The binder covers an exposed β-strand of bacterial 3-deoxy-D-manno-octulosonate 8-phosphate phosphatase, together with the neighbouring helices and parts of both chain ends. This surface mixes hydrophobic side chains with several arginines.

Target sequence: MPMTMQLPFPDLSRIRLLLVDVDGVLTDGGLYYFAEQDFALRFHVRDGLGLRRAVEAGIIGGVVSGRSSPQVRRRAEELGLEEIHLAVRDKGAVVREILERREIAGEQACFIGDDVVDLPAMALVGLPVAVADAVTEVRRAARLVTRASGGQGAVREVIDLLLAERRNADHPRESQP

Starting minibinder, 79 residues: NIVREKYRLEELKKGGITYDLLIRISLTEDGKLIVFVWYKESGEDRYELFYAEEITTENSEELADDSDEIVESVLEKIR

All structures and outcomes here are computed by a structure prediction model rather than measured, so real binding may differ.

Initially, binder Y7 and L9 pair with the target backbone between R143 and R147, while the binder's D45–R46 loop lies against the target's C-terminal region. Each variant is compared with its parent, the best design so far, and its swaps carry forward only if it becomes the new parent. Residues belong to the binder unless assigned to the target.

Combining L9A, E10K, R46K and D68N gives a large predicted loss. In the parent, L9 rests on target L144 and T146, R46 hydrogen-bonds to the backbone of target H171, and D68 forms a salt bridge with target R139. The variant cannot be placed reliably, leaving the cause unclear.

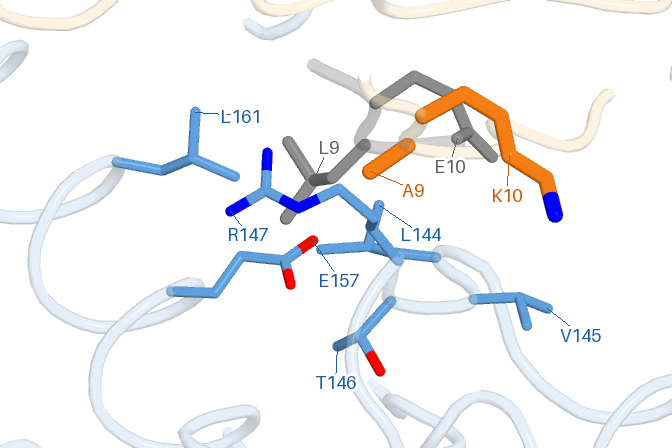
L9A and E10K near target L144–R147, with old side chains gray, new ones orange and target residues blue. Only one of the repeated predictions is pictured each time, with dashes for its possible hydrogen bonds; the text goes by what most predictions agree on, which may be fewer bonds.

The K6A, R8K and L9F variant is predicted to bind far worse, and its placement is also uncertain. Alanine cannot reproduce the hydrogen bonds from K6 to the backbone of target R139, R140 and A142, which may contribute, as may the bulkier ring at position 9.

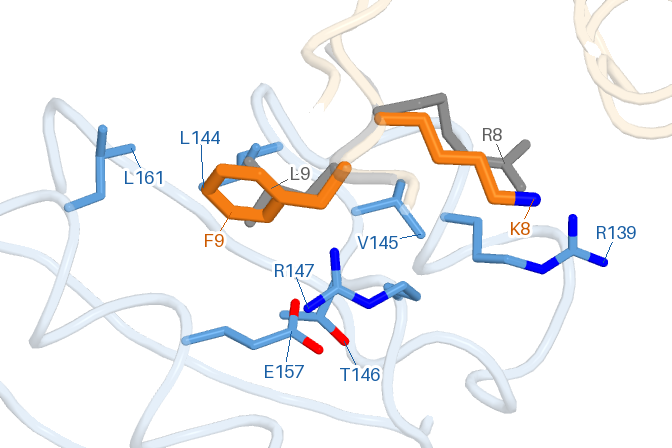
L9F and R8K beside target R139 and L144–R147.

With E10W and W38Y, predicted affinity increases, and this design becomes the parent. W10 lies against target R147, which E10 only grazed, and Y38 adds target L7 to the existing contact with target P8. Tryptophan is a favourable partner for arginine, but either swap could account for the gain.

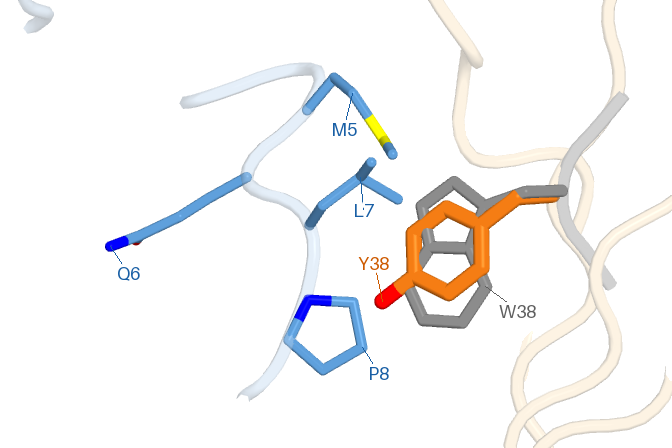
W38Y alongside target M5–P8.

Y38M with D65Y leaves computed binding about the same. M38 gives up target L7 and P8, while Y65 sits against target R140 as aspartate did. Elsewhere, R24 and Y47 lose contacts and E62 gains a salt bridge to target R140, so the changes may offset each other.

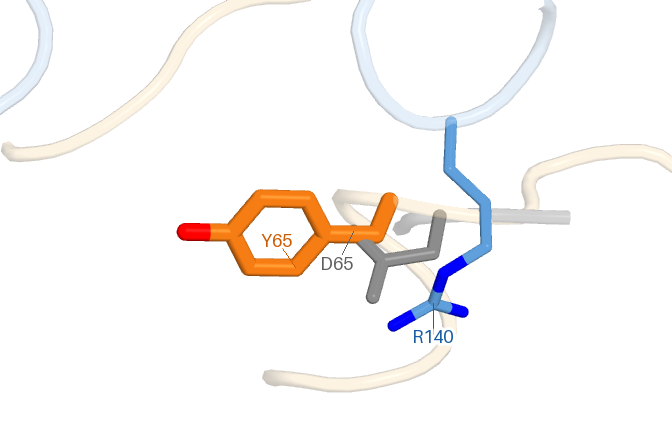
D65Y next to target R140.

Together, Y7M, R24H and F36E make a better predicted binder, the next parent. M7 keeps the strand pairing and contacts with target F9 and L144, but drops tyrosine's contact with target P8 and hydrogen bond to target F9. H24 stays on target P8, E36 brushes it, and L22 now reaches target L161. Flexible methionine may fit this hydrophobic patch more easily, although its effect is not isolated.

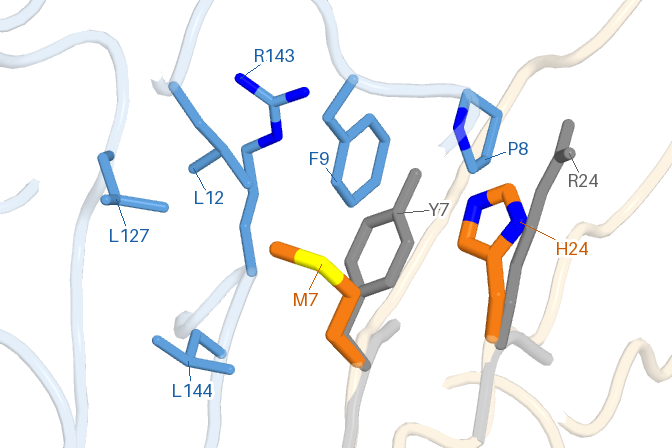
Y7M and R24H among target P8, F9, L12 and L144.

Computed binding goes down sharply with L9H and D65Q. H9 keeps the backbone pairing but leaves target L144 and T146 for target E157 and L161. New hydrogen bonds, from H9 to target E157 and from Q65 to target R140, apparently cannot make up for leucine's nonpolar fit.

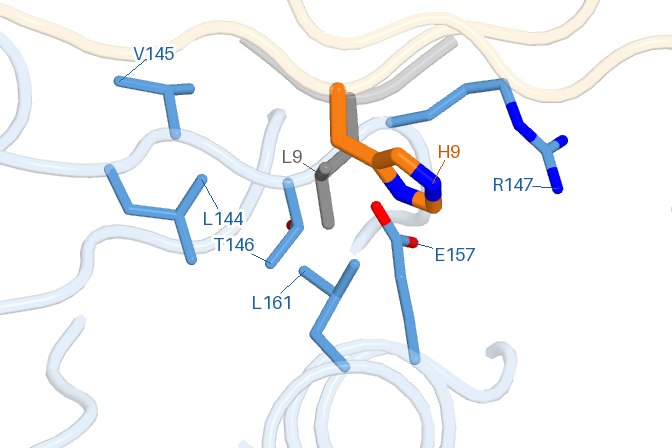
L9H near target L144, T146, E157 and L161.

A variant carrying E5R, L9A, Y47W and E48D is predicted to bind worse. R5 loses the salt bridge to target R143, and A9 no longer reaches target L144. These losses seem to outweigh W47 settling on target L7 and L161 and D48 pairing with target R173.

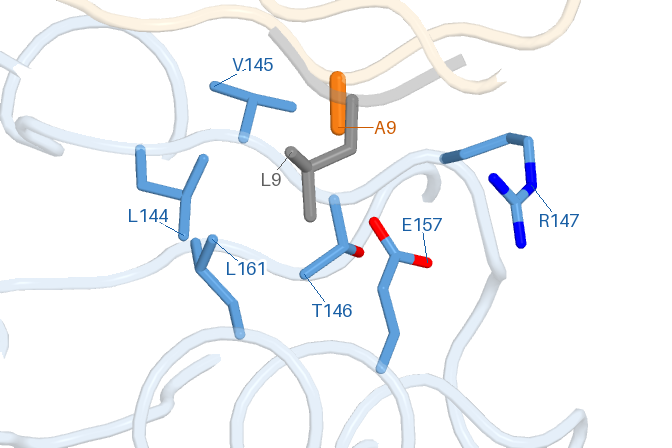
L9A opposite target L144–R147.

R46Q, Y47Q and L49I bring a predicted loss. Q46 abandons target N168, H171 and R173, and neighbouring D45 loses its hold on target A164 and N168. Q47 contacts target L7 and I49 skims target M5, probably too little to compensate for the loosened loop.

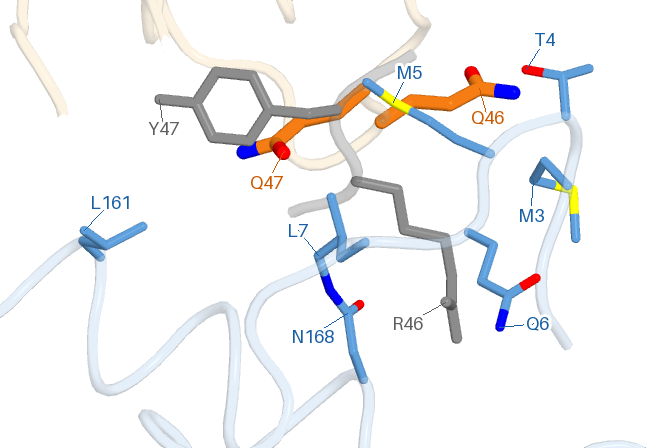
R46Q and Y47Q with target M3–L7, L161 and N168.

Predicted affinity is essentially unchanged by E11R, H24D and D66Y. Y66 lies against target R140 and hydrogen-bonds to it, where aspartate hardly made contact. However, R11 brings positive charge close to target R147 and D24 leaves target P8, plausibly cancelling any benefit.

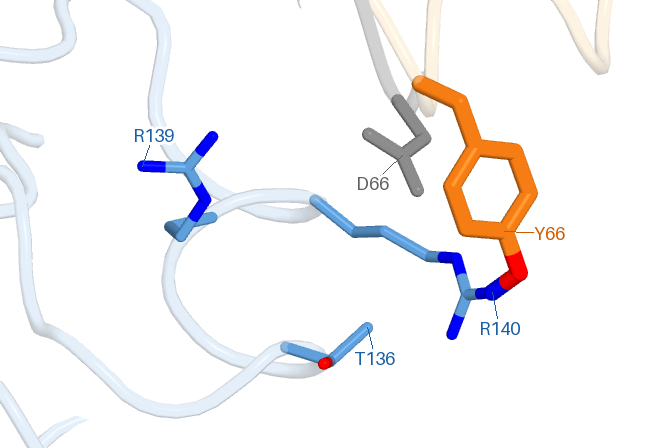
D66Y beside target T136, R139 and R140.

Introducing E5Y, R46I and E48I yields a poorer predicted binder. Y5 still meets target R143 but cannot form a salt bridge. I46 retains only a faint contact with target N168, and position 48 remains off the interface. The lost polar interactions at 5 and 46 are the likely cost.

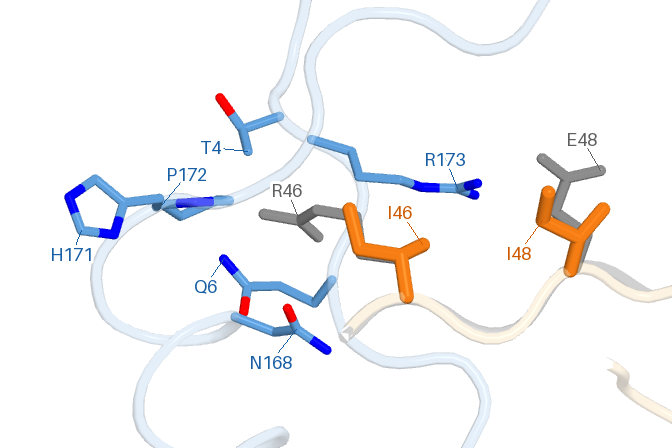
R46I and E48I near target N168 and H171–R173.

L22E paired with L49A is predicted to bind much worse. L22 rested on target L161, whereas E22 sits near the negative charge of target E165. Position 49 has no stable contact either way, suggesting that lost hydrophobic contact and repulsion at 22 dominate, though L49A could affect the binder's fold.

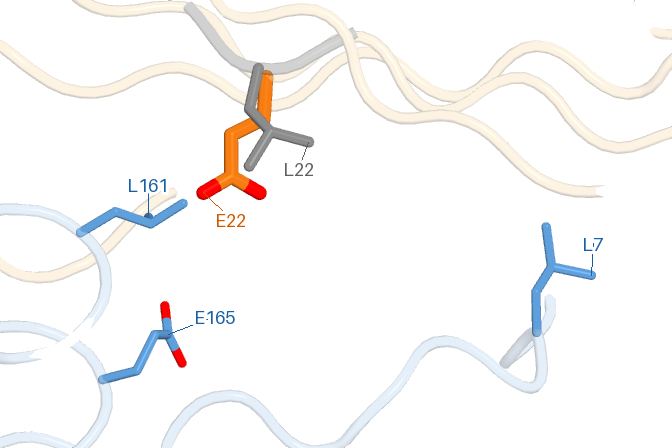
L22E with target L7, L161 and E165.

Computed binding goes up with E5D and Q11 in place of E11 (E11Q), and both pass into the new parent. The shorter D5 preserves the salt bridge to target R143, while Q11 stays against target R147 and adds a hydrogen bond. Geometry may matter more than charge at 11, since the parent's glutamate made no salt bridge, but the two swaps are not separated.

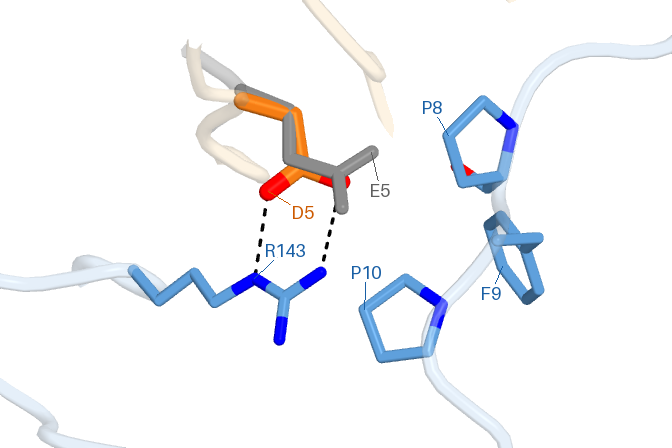
E5D near target P8–P10 and R143.

For L22E with R46Q, predicted affinity decreases steeply. E22 loses target F9 and scarcely reaches target L161, and Q46 makes no lasting contact. The binder shifts, also losing interactions with target R147 and A164, which suggests that the original residues help hold it in position.

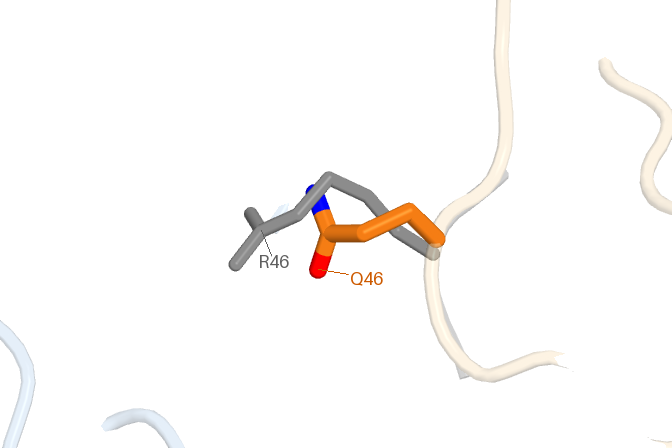
R46Q, with the old binder laid onto the new pose and no target residue close enough to draw.

R8V, E41R, A64L and D65L produce a predicted gain, and this variant takes over as parent. V8 removes a positive charge near target R139, while L65 stays against target R140 without aspartate's salt bridge. R41 and L64 have no consistent target contact, and W10 slips off target R147. Relief of repulsion is a plausible explanation, though no single swap can be credited.

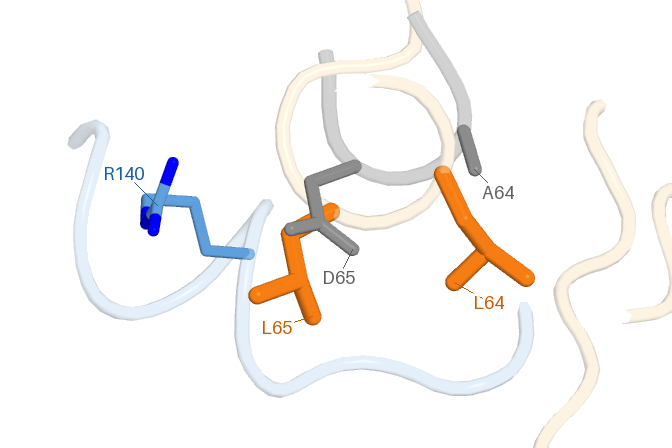
D65L and A64L beside target R140.

The combination of M7Y, Q11E, E36A and R46Y is a poorer predicted binder. Y7 touches more of the target than methionine did, yet K6 loses its hydrogen bonds to target R140 and A142. E11 drops the hydrogen bond to target R147, A36 loses marginal contacts, and Y46 keeps target N168 and H171 but not R173. The added packing may not repay the lost hydrogen bonds.

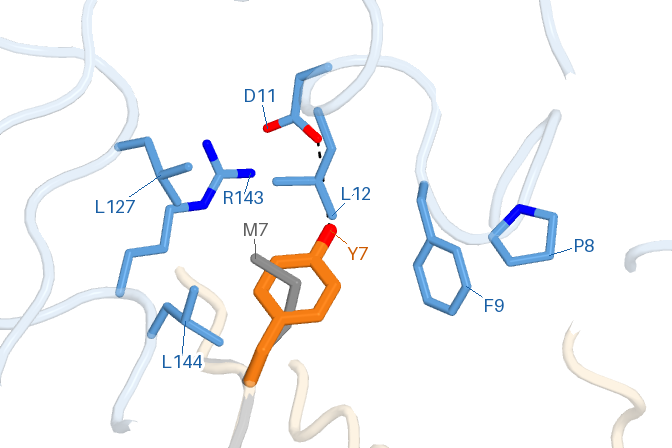
M7Y among target F9, L12, R143 and L144.

With D5E, D45N, R46K and E62R, computed binding goes down. E5 maintains the salt bridge to target R143, but N45 reduces the one with target R167 to a hydrogen bond, and R62 loses the one with target R140. K46 moves to target E174 and S175. Removing acidic partners from this arginine-rich surface probably contributes.

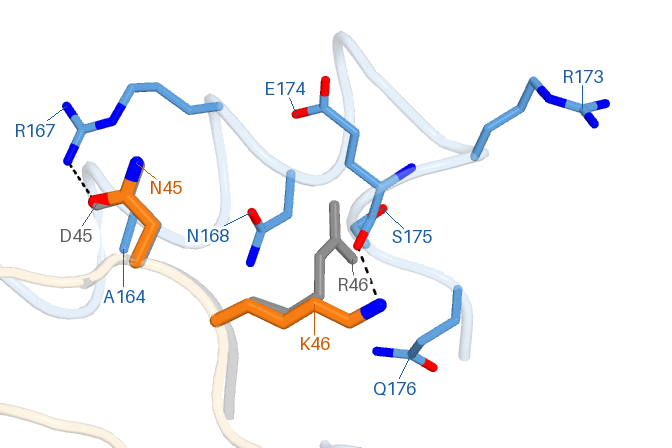
R46K and D45N near target A164, R167, N168 and R173–Q176.

Predicted affinity decreases with I2V, L9F and E54D. F9 keeps leucine's contacts and extends to target E157 and L161, but Q11 loses its hydrogen bond to target R147. V2 stays off the interface and D54 loses only a glancing contact with target M1, so the larger ring is the likeliest cause, perhaps by disturbing the strand.

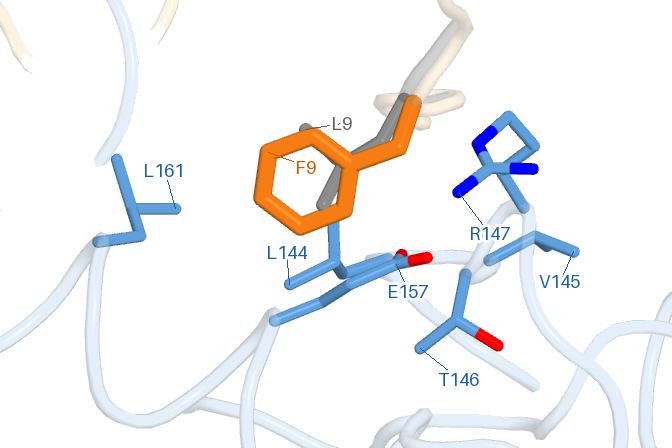
L9F beside target L144–R147, E157 and L161.

The best design overall carries E5D, Y7M, R8V, E10W, E11Q, R24H, F36E, W38Y, E41R, A64L and D65L. It is predicted to bind far better than the start, with a confidently modelled interface.

Final sequence: NIVRDKMVLWQLKKGGITYDLLIHISLTEDGKLIVEVYYKRSGEDRYELFYAEEITTENSEELLLDSDEIVESVLEKIR

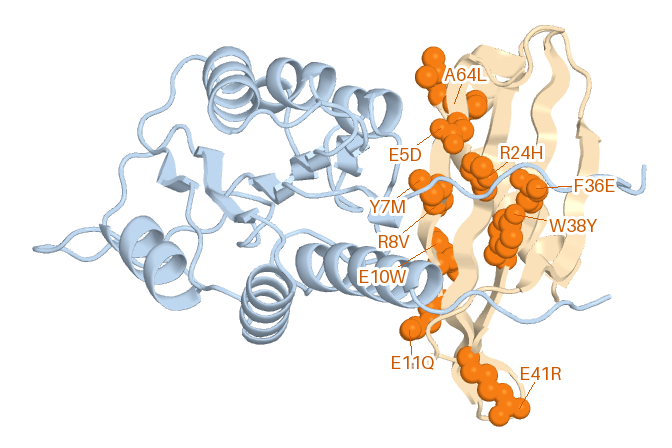
The final complex, with the target pale blue, the binder pale orange and side chains that differ from the start as orange spheres.

The predictions favour a binder strand that pairs with the backbone of target R143 and V145, supported by medium-sized hydrophobic side chains: methionine at 7 against target L12 and L144, leucine at 9 against target L144 and T146, and leucine at 22 against target F9 and L161. Y38 adds contact with the target's N-terminal segment. Around this core, they favour acids at 5, 45, 62 and 68, facing target R143, R167, R140 and R139, respectively. K6, Q11 and R46 supply hydrogen bonds, and nonpolar residues are accommodated at 8 and 65.

Because every variant combines swaps, these preferences are inferences. The predictions argue against shrinking, enlarging or adding polarity to L9, placing an acid at 22, replacing R46, or removing the charge at 5. Extra contacts appear to offer little when they come at the expense of the existing hydrophobic fit and hydrogen bonds.